Client: The target is a BolA family transcriptional regulator from unclassified Betaproteobacteria, possibly just one domain of it.

Target sequence: MNKLIDEIEKKLRSNLNPTEFDIWDESDAHKGHAGATDGASHFFVRVVSSKFTNLNRVQRHKLVYGLLDGYIPKKIHALSIQAITPDESKL

Starting nanobody: EVQLVESGGGLVQAGGSLGLSCSASGLVSSIKGMGWYRQAPGKQREFVARITSGGVIRYADTVKGRFTISRDNAKNTVYLQMNSLKPEDTAVYYCSSFLEDYEFYWGQGTLVTVSS

Computed backbone of the complex, before any changes:
């Protein structure tokens, strides 16, 4: 069901106004090792946003996690994040 | 780190079709997904399509129903079949990959020109 993905995407887009965004469920990628279970929800999110300017990696992750307060850990078991600025995303 | 090489670009008439491919080399066992972005002159790079190693596909709305992304599991190669091409599809098409460290890598690009 993509309802949760749509909710996460809407929340992040509205708060971060990204120039690039992607999200997908990675739960199966963790299934072949310890810790994988039915109902575990592991997501990867890529956000390219100027709102990350002058923030270090820890601060960027805290910002993203804070926007998803109420989803982690109840609906989202783990979240892998690429949070970069537009300048950092260039070749 | 990976190296990505695109091929298949060229000139095609509107309504036509073109297939792109992108081969990955280097640290290919760490690839979690591959995809395509495009950049027209004077515009920001935009997402086109992505396929994860688990087979999960996403398309930009502007290409849904016209473009198909696929991957050859054995060759670390991603393909983009482009049908019903329009002049607004004219751009440099970049292959992308992301690895286990969630860093993105980019090819040099291949030009697609769609003439009316």
């Amino acid at each position: 069901m993509n309802k949760l993905i749509d909710e996460i995407e809407k929340k992040l887009r509205s708060n971060l106004n990204p120039t690039e965004f992607d999200i997908w469920d990675e739960s199966d990628a963790h299934k072949g090792h310890a810790g994988a279970t039915d109902g575990a929800s592991h997501f990867f999110v890529r956000v390219v946003s100027s709102k990350f300017t002058n923030l270090n990696r820890v601060q960027r992750h805290k910002l993203v996690y804070g926007l998803l307060d109420g989803y982690i850990p109840k609906k989202i078991h783990a979240l892998s994040i690429q949070a970069i600025t537009p300048d950092e995303s260039k070749l | 780190e990976v190296q990505l090489v695109e091929s298949g670009g060229g000139l095609v008439q509107a309504g036509g079709s073109l297939g792109l491919s992108c081969s990955a080399s280097g640290l290919v066992s760490s690839i979690k997904g591959m995809g395509w972005y495009r950049q027209a002159p004077g515009k920001q790079r935009e997402f086109v399509a992505r396929i994860t190693s688990g087979g999960v596909i996403r398309y930009a709305d502007t290409v849904k129903g016209r473009f198909t992304i696929s991957r050859d599991n054995a060759k670390n190669t991603v393909y983009l079949q482009m049908n019903s091409l329009k002049p607004e599809d004219t751009a440099v098409y970049y292959c992308s990959s992301f690895l286990e460290d969630y860093e993105f890598y980019w090819g040099q690009g291949t030009l697609v020109t769609v003439s009316s």

Where is the site?

Consultant: Mainly on the target's strands, where Trp24 and Phe44 lie among charged and polar residues. Numbering is sequential along each chain, with no antibody scheme. All structures and outcomes here are computed predictions, not measurements.

Client: Each trial is compared with the best design so far, the reference. The first is F104W, in the binder's CDR3, where Phe104 rests on the target's Phe44, Arg46 and Gln82.

Consultant: It is expected to hurt badly. No reliable binding arrangement emerges, perhaps because the larger ring does not fit.

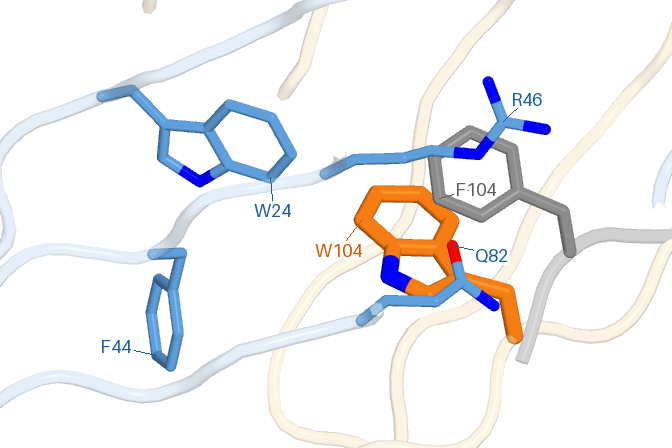
F104W near the target's Trp24, Phe44, Arg46 and Gln82, with the old side chain gray, the new one orange and target residues blue. These views use one predicted model apiece and draw its polar contacts as dashes; the text follows the consensus of the predictions, so the two can differ.

Client: What about K32H with F98Y? Lys32, in CDR1, forms a salt bridge with the target's Glu26, and Phe98, in CDR3, lies against its Trp24.

Consultant: The modelled interface improves, and this becomes the reference. The binder shifts. His32 hydrogen-bonds to Glu26 and touches Phe44, while Tyr98 hydrogen-bonds to Asp22 and contacts Trp24, Phe44 and Arg46. Polar rings plausibly suit this mixed surface, though neither substitution can be credited alone.

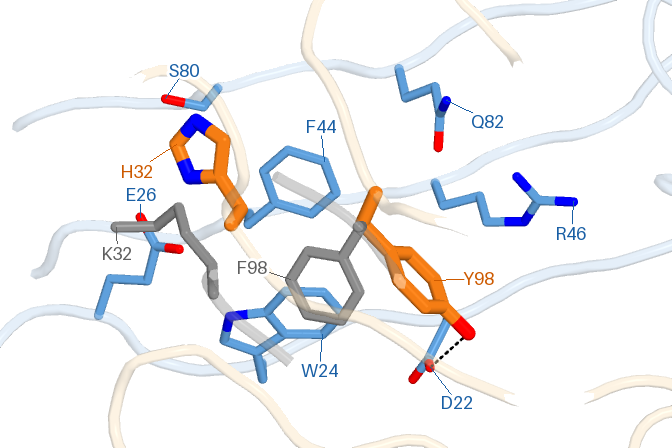
K32H and F98Y with the target's Asp22, Trp24, Glu26, Phe44 and Arg46.

Client: Next, T52M and E100I. Thr52, in CDR2, touches the target's Trp24; Glu100, in CDR3, hydrogen-bonds to its Ser80.

Consultant: The modelled interface deteriorates sharply, leaving no dependable placement. Crowding at Trp24 or the lost hydrogen bond could be responsible.

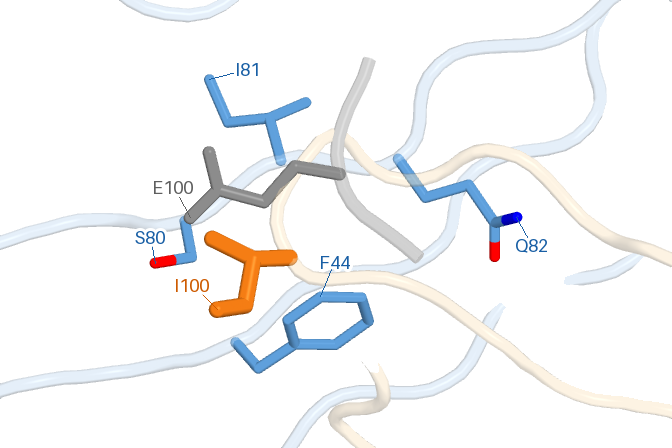
E100I, overlaid on the earlier pose, near the target's Ser80 and Ile81.

Client: And F104D? Phe104 now sits against the target's Arg46, Ile84 and Ser89.

Consultant: That is expected to help, and it carries forward. Asp104 makes a salt bridge with Arg46 and hydrogen bonds with Gln82 and Ser89. A small carboxylate apparently satisfies polar partners that a ring can only cover.

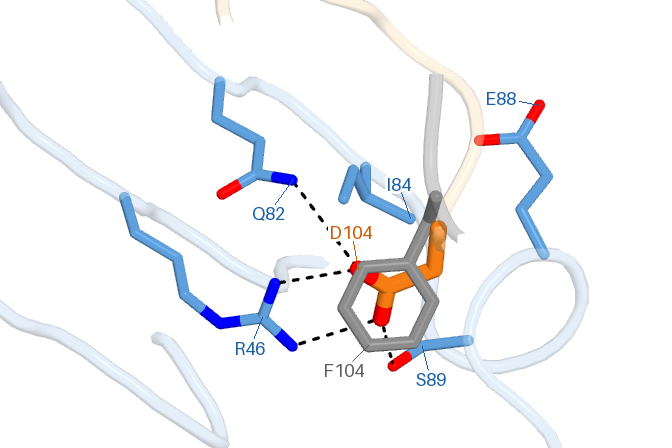
F104D among the target's Arg46, Gln82, Ile84 and Ser89.

Client: How do T52R and L99Q fare? Thr52 contacts the target's Trp24, and Leu99, in CDR3, only grazes its Phe44 and Gln82.

Consultant: The modelled interface deteriorates greatly. Arg52 keeps Trp24, hydrogen-bonds to the Asp25 backbone and pairs with Asp28, while Gln99 stays peripheral. These added contacts do not explain the loss.

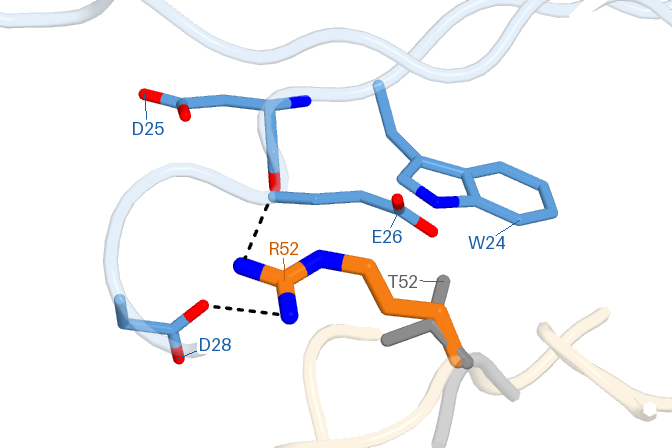
T52R beside the target's Trp24, Asp25 and Asp28.

Client: Take S97Y with L99F, both in CDR3. Ser97 brushes the target's Gln82, and Leu99 remains at the fringe.

Consultant: They are expected to hurt considerably. Neither ring gains a firm contact, and the binder's Tyr102 leaves the target's Arg57 and Arg60. The extra bulk may distort the loop.

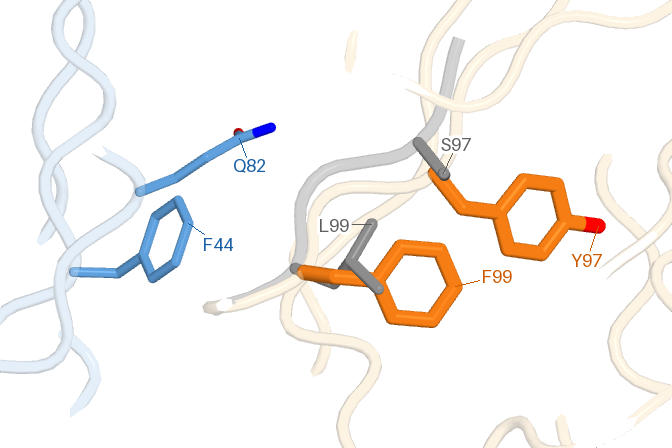
S97Y and L99F near the target's Phe44 and Gln82.

Client: What of E100Y alone? Glu100 lies against the target's Ser80 and Ile81.

Consultant: A large deterioration of the modelled interface follows, with no trustworthy pose. The ring may be too bulky here, or the acid may be missed.

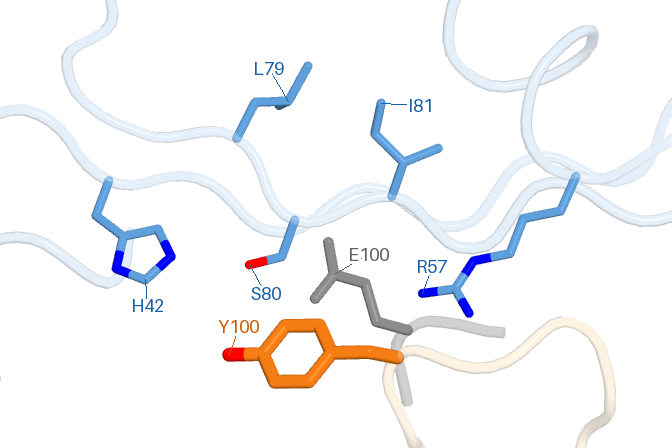
E100Y near the target's Arg57, Ser80 and Ile81.

Client: Now T52S and Y102R. Thr52 touches the target's Trp24; Tyr102, in CDR3, leans on its Arg57 and Arg60.

Consultant: The modelled interface improves, giving a new reference. Ser52 retains Trp24, and Arg102 hydrogen-bonds to Gln82 through its backbone. The binder's Val56 also reaches Trp24, and its Arg50 and Asp104 bond to the backbones of the target's Ile23 and Glu88, respectively. The loops may settle more closely, but either substitution could be the cause.

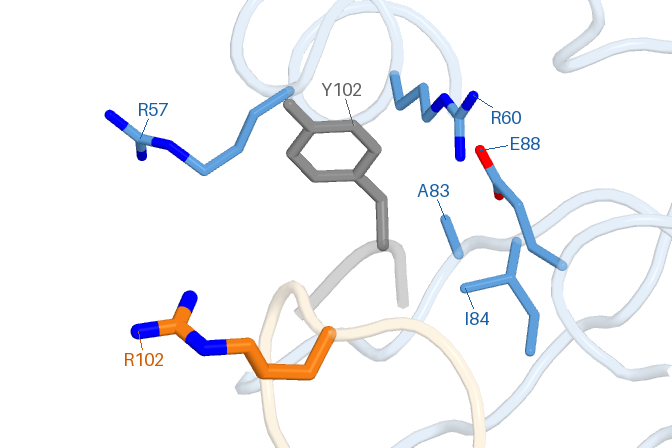
Y102R with the target's Arg57, Arg60 and Glu88.

Client: And G33Y, in CDR1? Gly33 makes only glancing contact with the target's Trp24.

Consultant: It is expected to hurt severely. Tyr33 reaches Trp24, Arg46 and Gln82, but the binder moves, and its framework residues Tyr37 and Arg45 lose their bonds to the target's Glu20. There seems to be little room for a side chain.

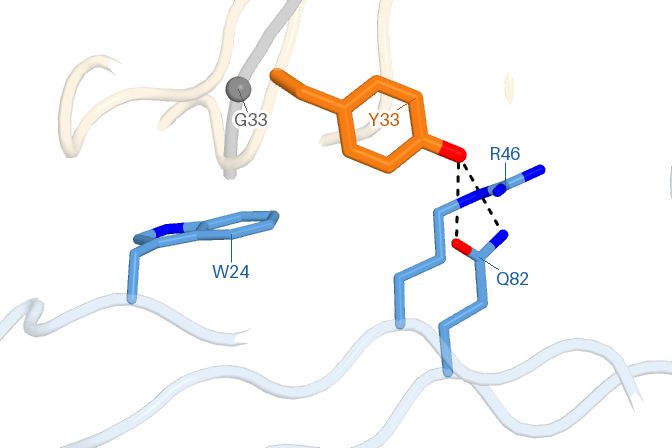
G33Y against the target's Trp24, Arg46 and Gln82.

Client: What about H32F with G33R? His32 hydrogen-bonds to the target's Glu26 and touches Phe44; Gly33 skims Trp24.

Consultant: Here the modelled interface deteriorates. Arg33 pairs with Glu26 and contacts Trp24 and Phe44, but Phe32 finds no lasting partner. The new salt bridge apparently cannot offset the histidine's loss, the added bulk, or both.

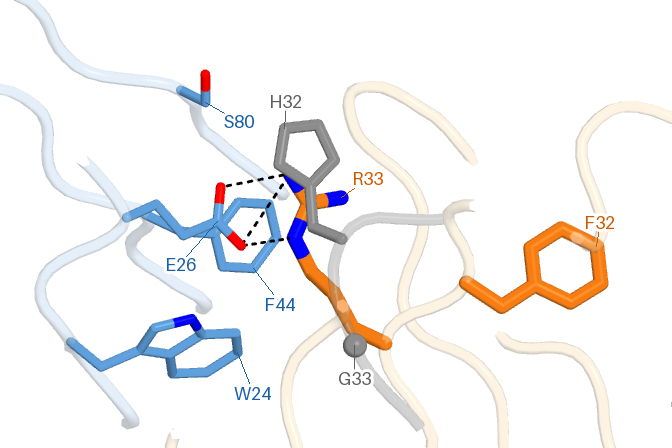
H32F and G33R near the target's Trp24, Glu26 and Phe44.

Client: Then H32L and E100I, with His32 on the target's Glu26 and Phe44, and Glu100 on its Ser80?

Consultant: The pair is expected to hurt. Leu32 keeps only Phe44, Ile100 still touches Ser80, and the binder's Asp101 loses its salt bridge to the target's Arg57. New hydrogen bonds form elsewhere, but packing alone probably serves one or both positions less well.

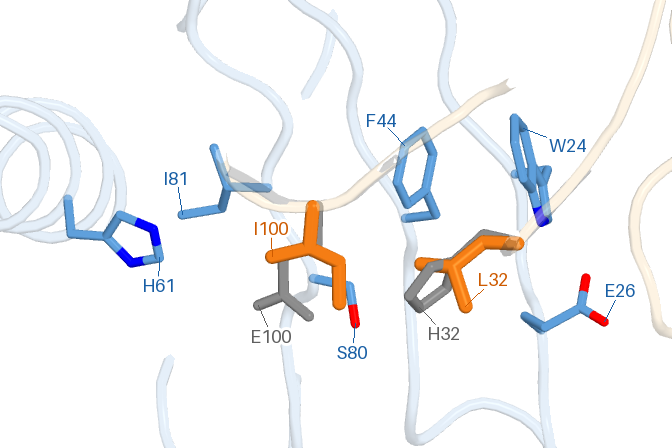
H32L and E100I with the target's Glu26, Phe44 and Ser80.

Client: Consider S52T with D104L. Ser52 touches the target's Trp24, while Asp104 bonds to its Arg46, Gln82, Glu88 and Ser89.

Consultant: The modelled interface deteriorates drastically, and no convincing pose remains. Earlier references tolerate Thr52, so the likelier cause is Leu104, whose side chain offers neither charge nor hydrogen bonds.

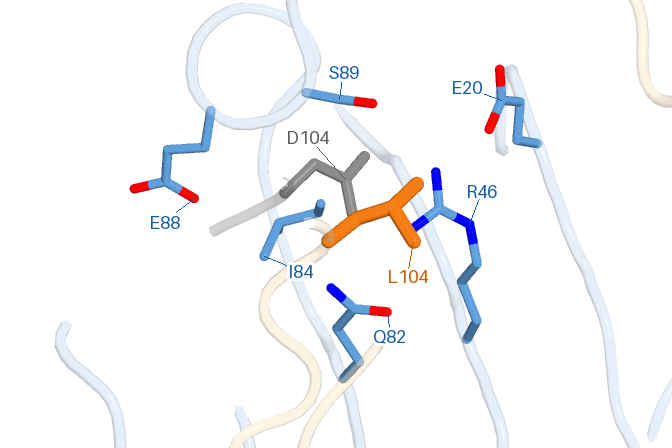
D104L, overlaid on the earlier pose, near the target's Arg46, Gln82 and Ser89.

Client: And E100Q with D101T? Glu100 meets the target's Ser80. Asp101, also in CDR3, pairs with its helical Arg57, hydrogen-bonds to His61 and bonds backbone to backbone with Ile81.

Consultant: These are expected to hurt greatly. The binder's placement becomes uncertain. Both replacements are polar but neutral, suggesting that negative charge matters near Arg57.

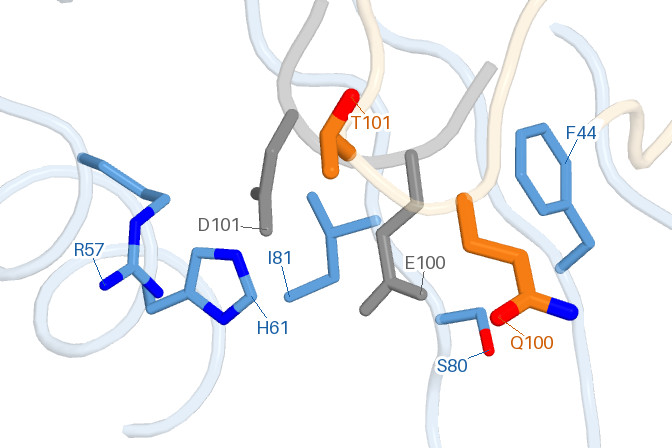
E100Q and D101T, overlaid on the earlier pose, near the target's Arg57, His61 and Ser80.

Client: Next, R58T and Y98V. Arg58, in CDR2, forms a salt bridge with the target's Asp22; Tyr98 covers its Trp24, Phe44 and Arg46.

Consultant: The modelled interface deteriorates. Val98 keeps those neighbors, but Thr58 hardly reaches Asp22. The missing charge pair or thinner packing may account for it.

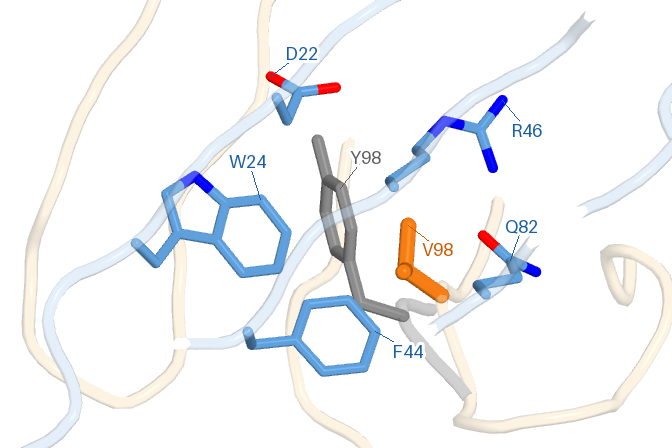
Y98V with the target's Trp24, Phe44 and Arg46.

Client: What about E100M and D101L, with Glu100 on the target's Ser80 and Asp101 on its Arg57, His61 and Ile81?

Consultant: They are expected to hurt heavily. Both replacements still pack, and Leu101 makes backbone hydrogen bonds, but the salt bridge and the His61 hydrogen bond disappear. The binder's Arg102 now lies near the target's Arg57, so repulsion may contribute.

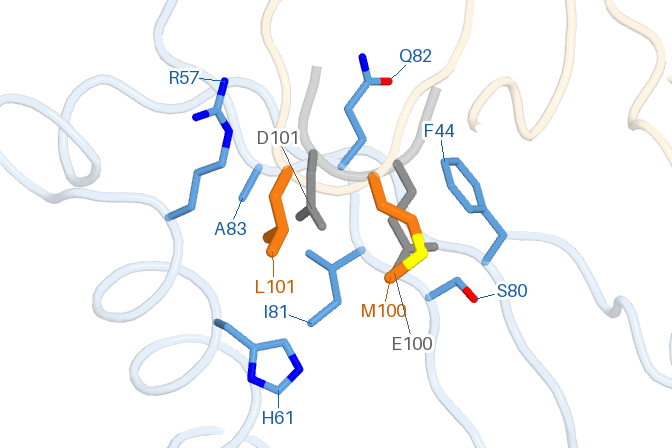
E100M and D101L near the target's Arg57, His61, Ser80 and Ile81.

Client: And R50L with E103L? Arg50, in CDR2, pairs with the target's Asp22, bonds to the Ile23 backbone and lies on Trp24. Glu103, in CDR3, touches the target's Glu88.

Consultant: The modelled interface deteriorates steeply. Leu50 keeps only Trp24, and Leu103 makes a backbone hydrogen bond to Gln82. The binder's Arg58 also loses its salt bridge to Asp22, and leaving that acid without either arginine is probably costly.

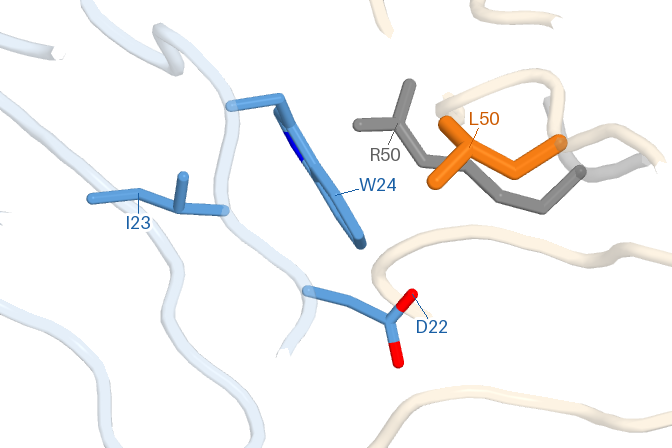
R50L beside the target's Asp22, Ile23 and Trp24.

Client: How about R58Q and Y98W? Arg58 pairs with the target's Asp22, and Tyr98 spans its Trp24, Phe44 and Arg46.

Consultant: Together they are expected to hurt a great deal. Gln58 scarcely contacts Asp22, and Trp98 keeps only Arg46. The bigger ring may sit poorly, though the lost salt bridge could matter as much.

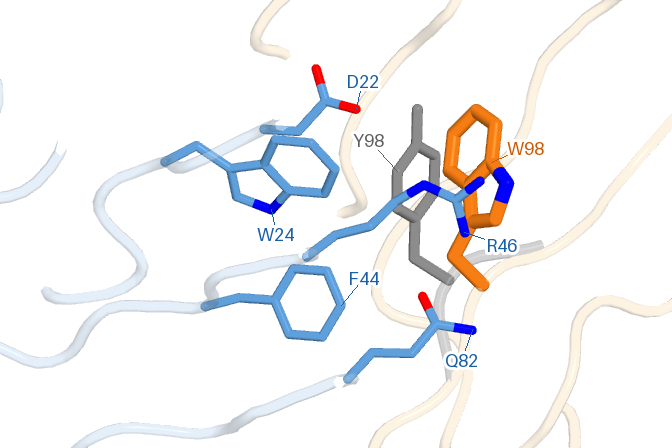
Y98W near the target's Trp24, Phe44 and Arg46.

Client: And L99M? Leu99 just brushes the target's Phe44 and Gln82.

Consultant: The modelled interface is essentially unchanged, so the reference stays. Met99 is equally peripheral, as might be expected of a similarly sized nonpolar residue.

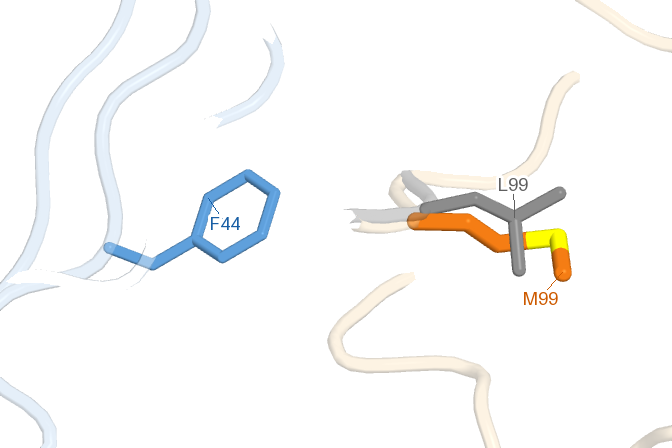
L99M near the target's Phe44.

Client: Which design is best overall?

Consultant: The one carrying K32H, T52S, F98Y, Y102R and F104D. It is predicted to be far better than the start, with a confidently modelled interface.

Final sequence: EVQLVESGGGLVQAGGSLGLSCSASGLVSSIHGMGWYRQAPGKQREFVARISSGGVIRYADTVKGRFTISRDNAKNTVYLQMNSLKPEDTAVYYCSSYLEDREDYWGQGTLVTVSS

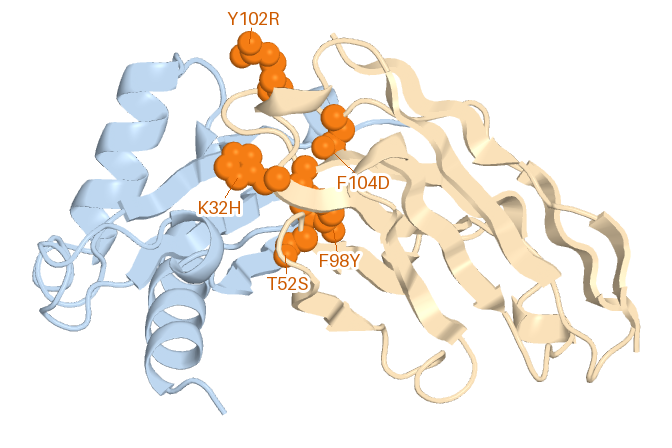
The final complex, target pale blue and binder pale orange, with side chains that differ from the start as orange spheres.

Client: So what does this target want from a binder?

Consultant: The predictions favor an aromatic center ringed by matched charges. The binder's Tyr98 covers the target's Trp24, Phe44 and Arg46, with small Ser52 beside Trp24 and His32 bonding to Glu26. Binder arginines at 50 and 58 meet the target's Asp22, while binder aspartates at 101 and 104 meet its Arg57 and Arg46, respectively. The framework's Tyr37 and Arg45 hold the target's Glu20, and Tyr94 and Trp106 pack against its Leu91.

The predictions also favor keeping the binder's Gly33 and Glu100, and disfavor tryptophan at 104. Less certainly, because those substitutions come in pairs, they argue against bulk at 52 and 97 and against neutralizing the charges that pair with the target. Extra contacts at one position do not assure a better modelled interface.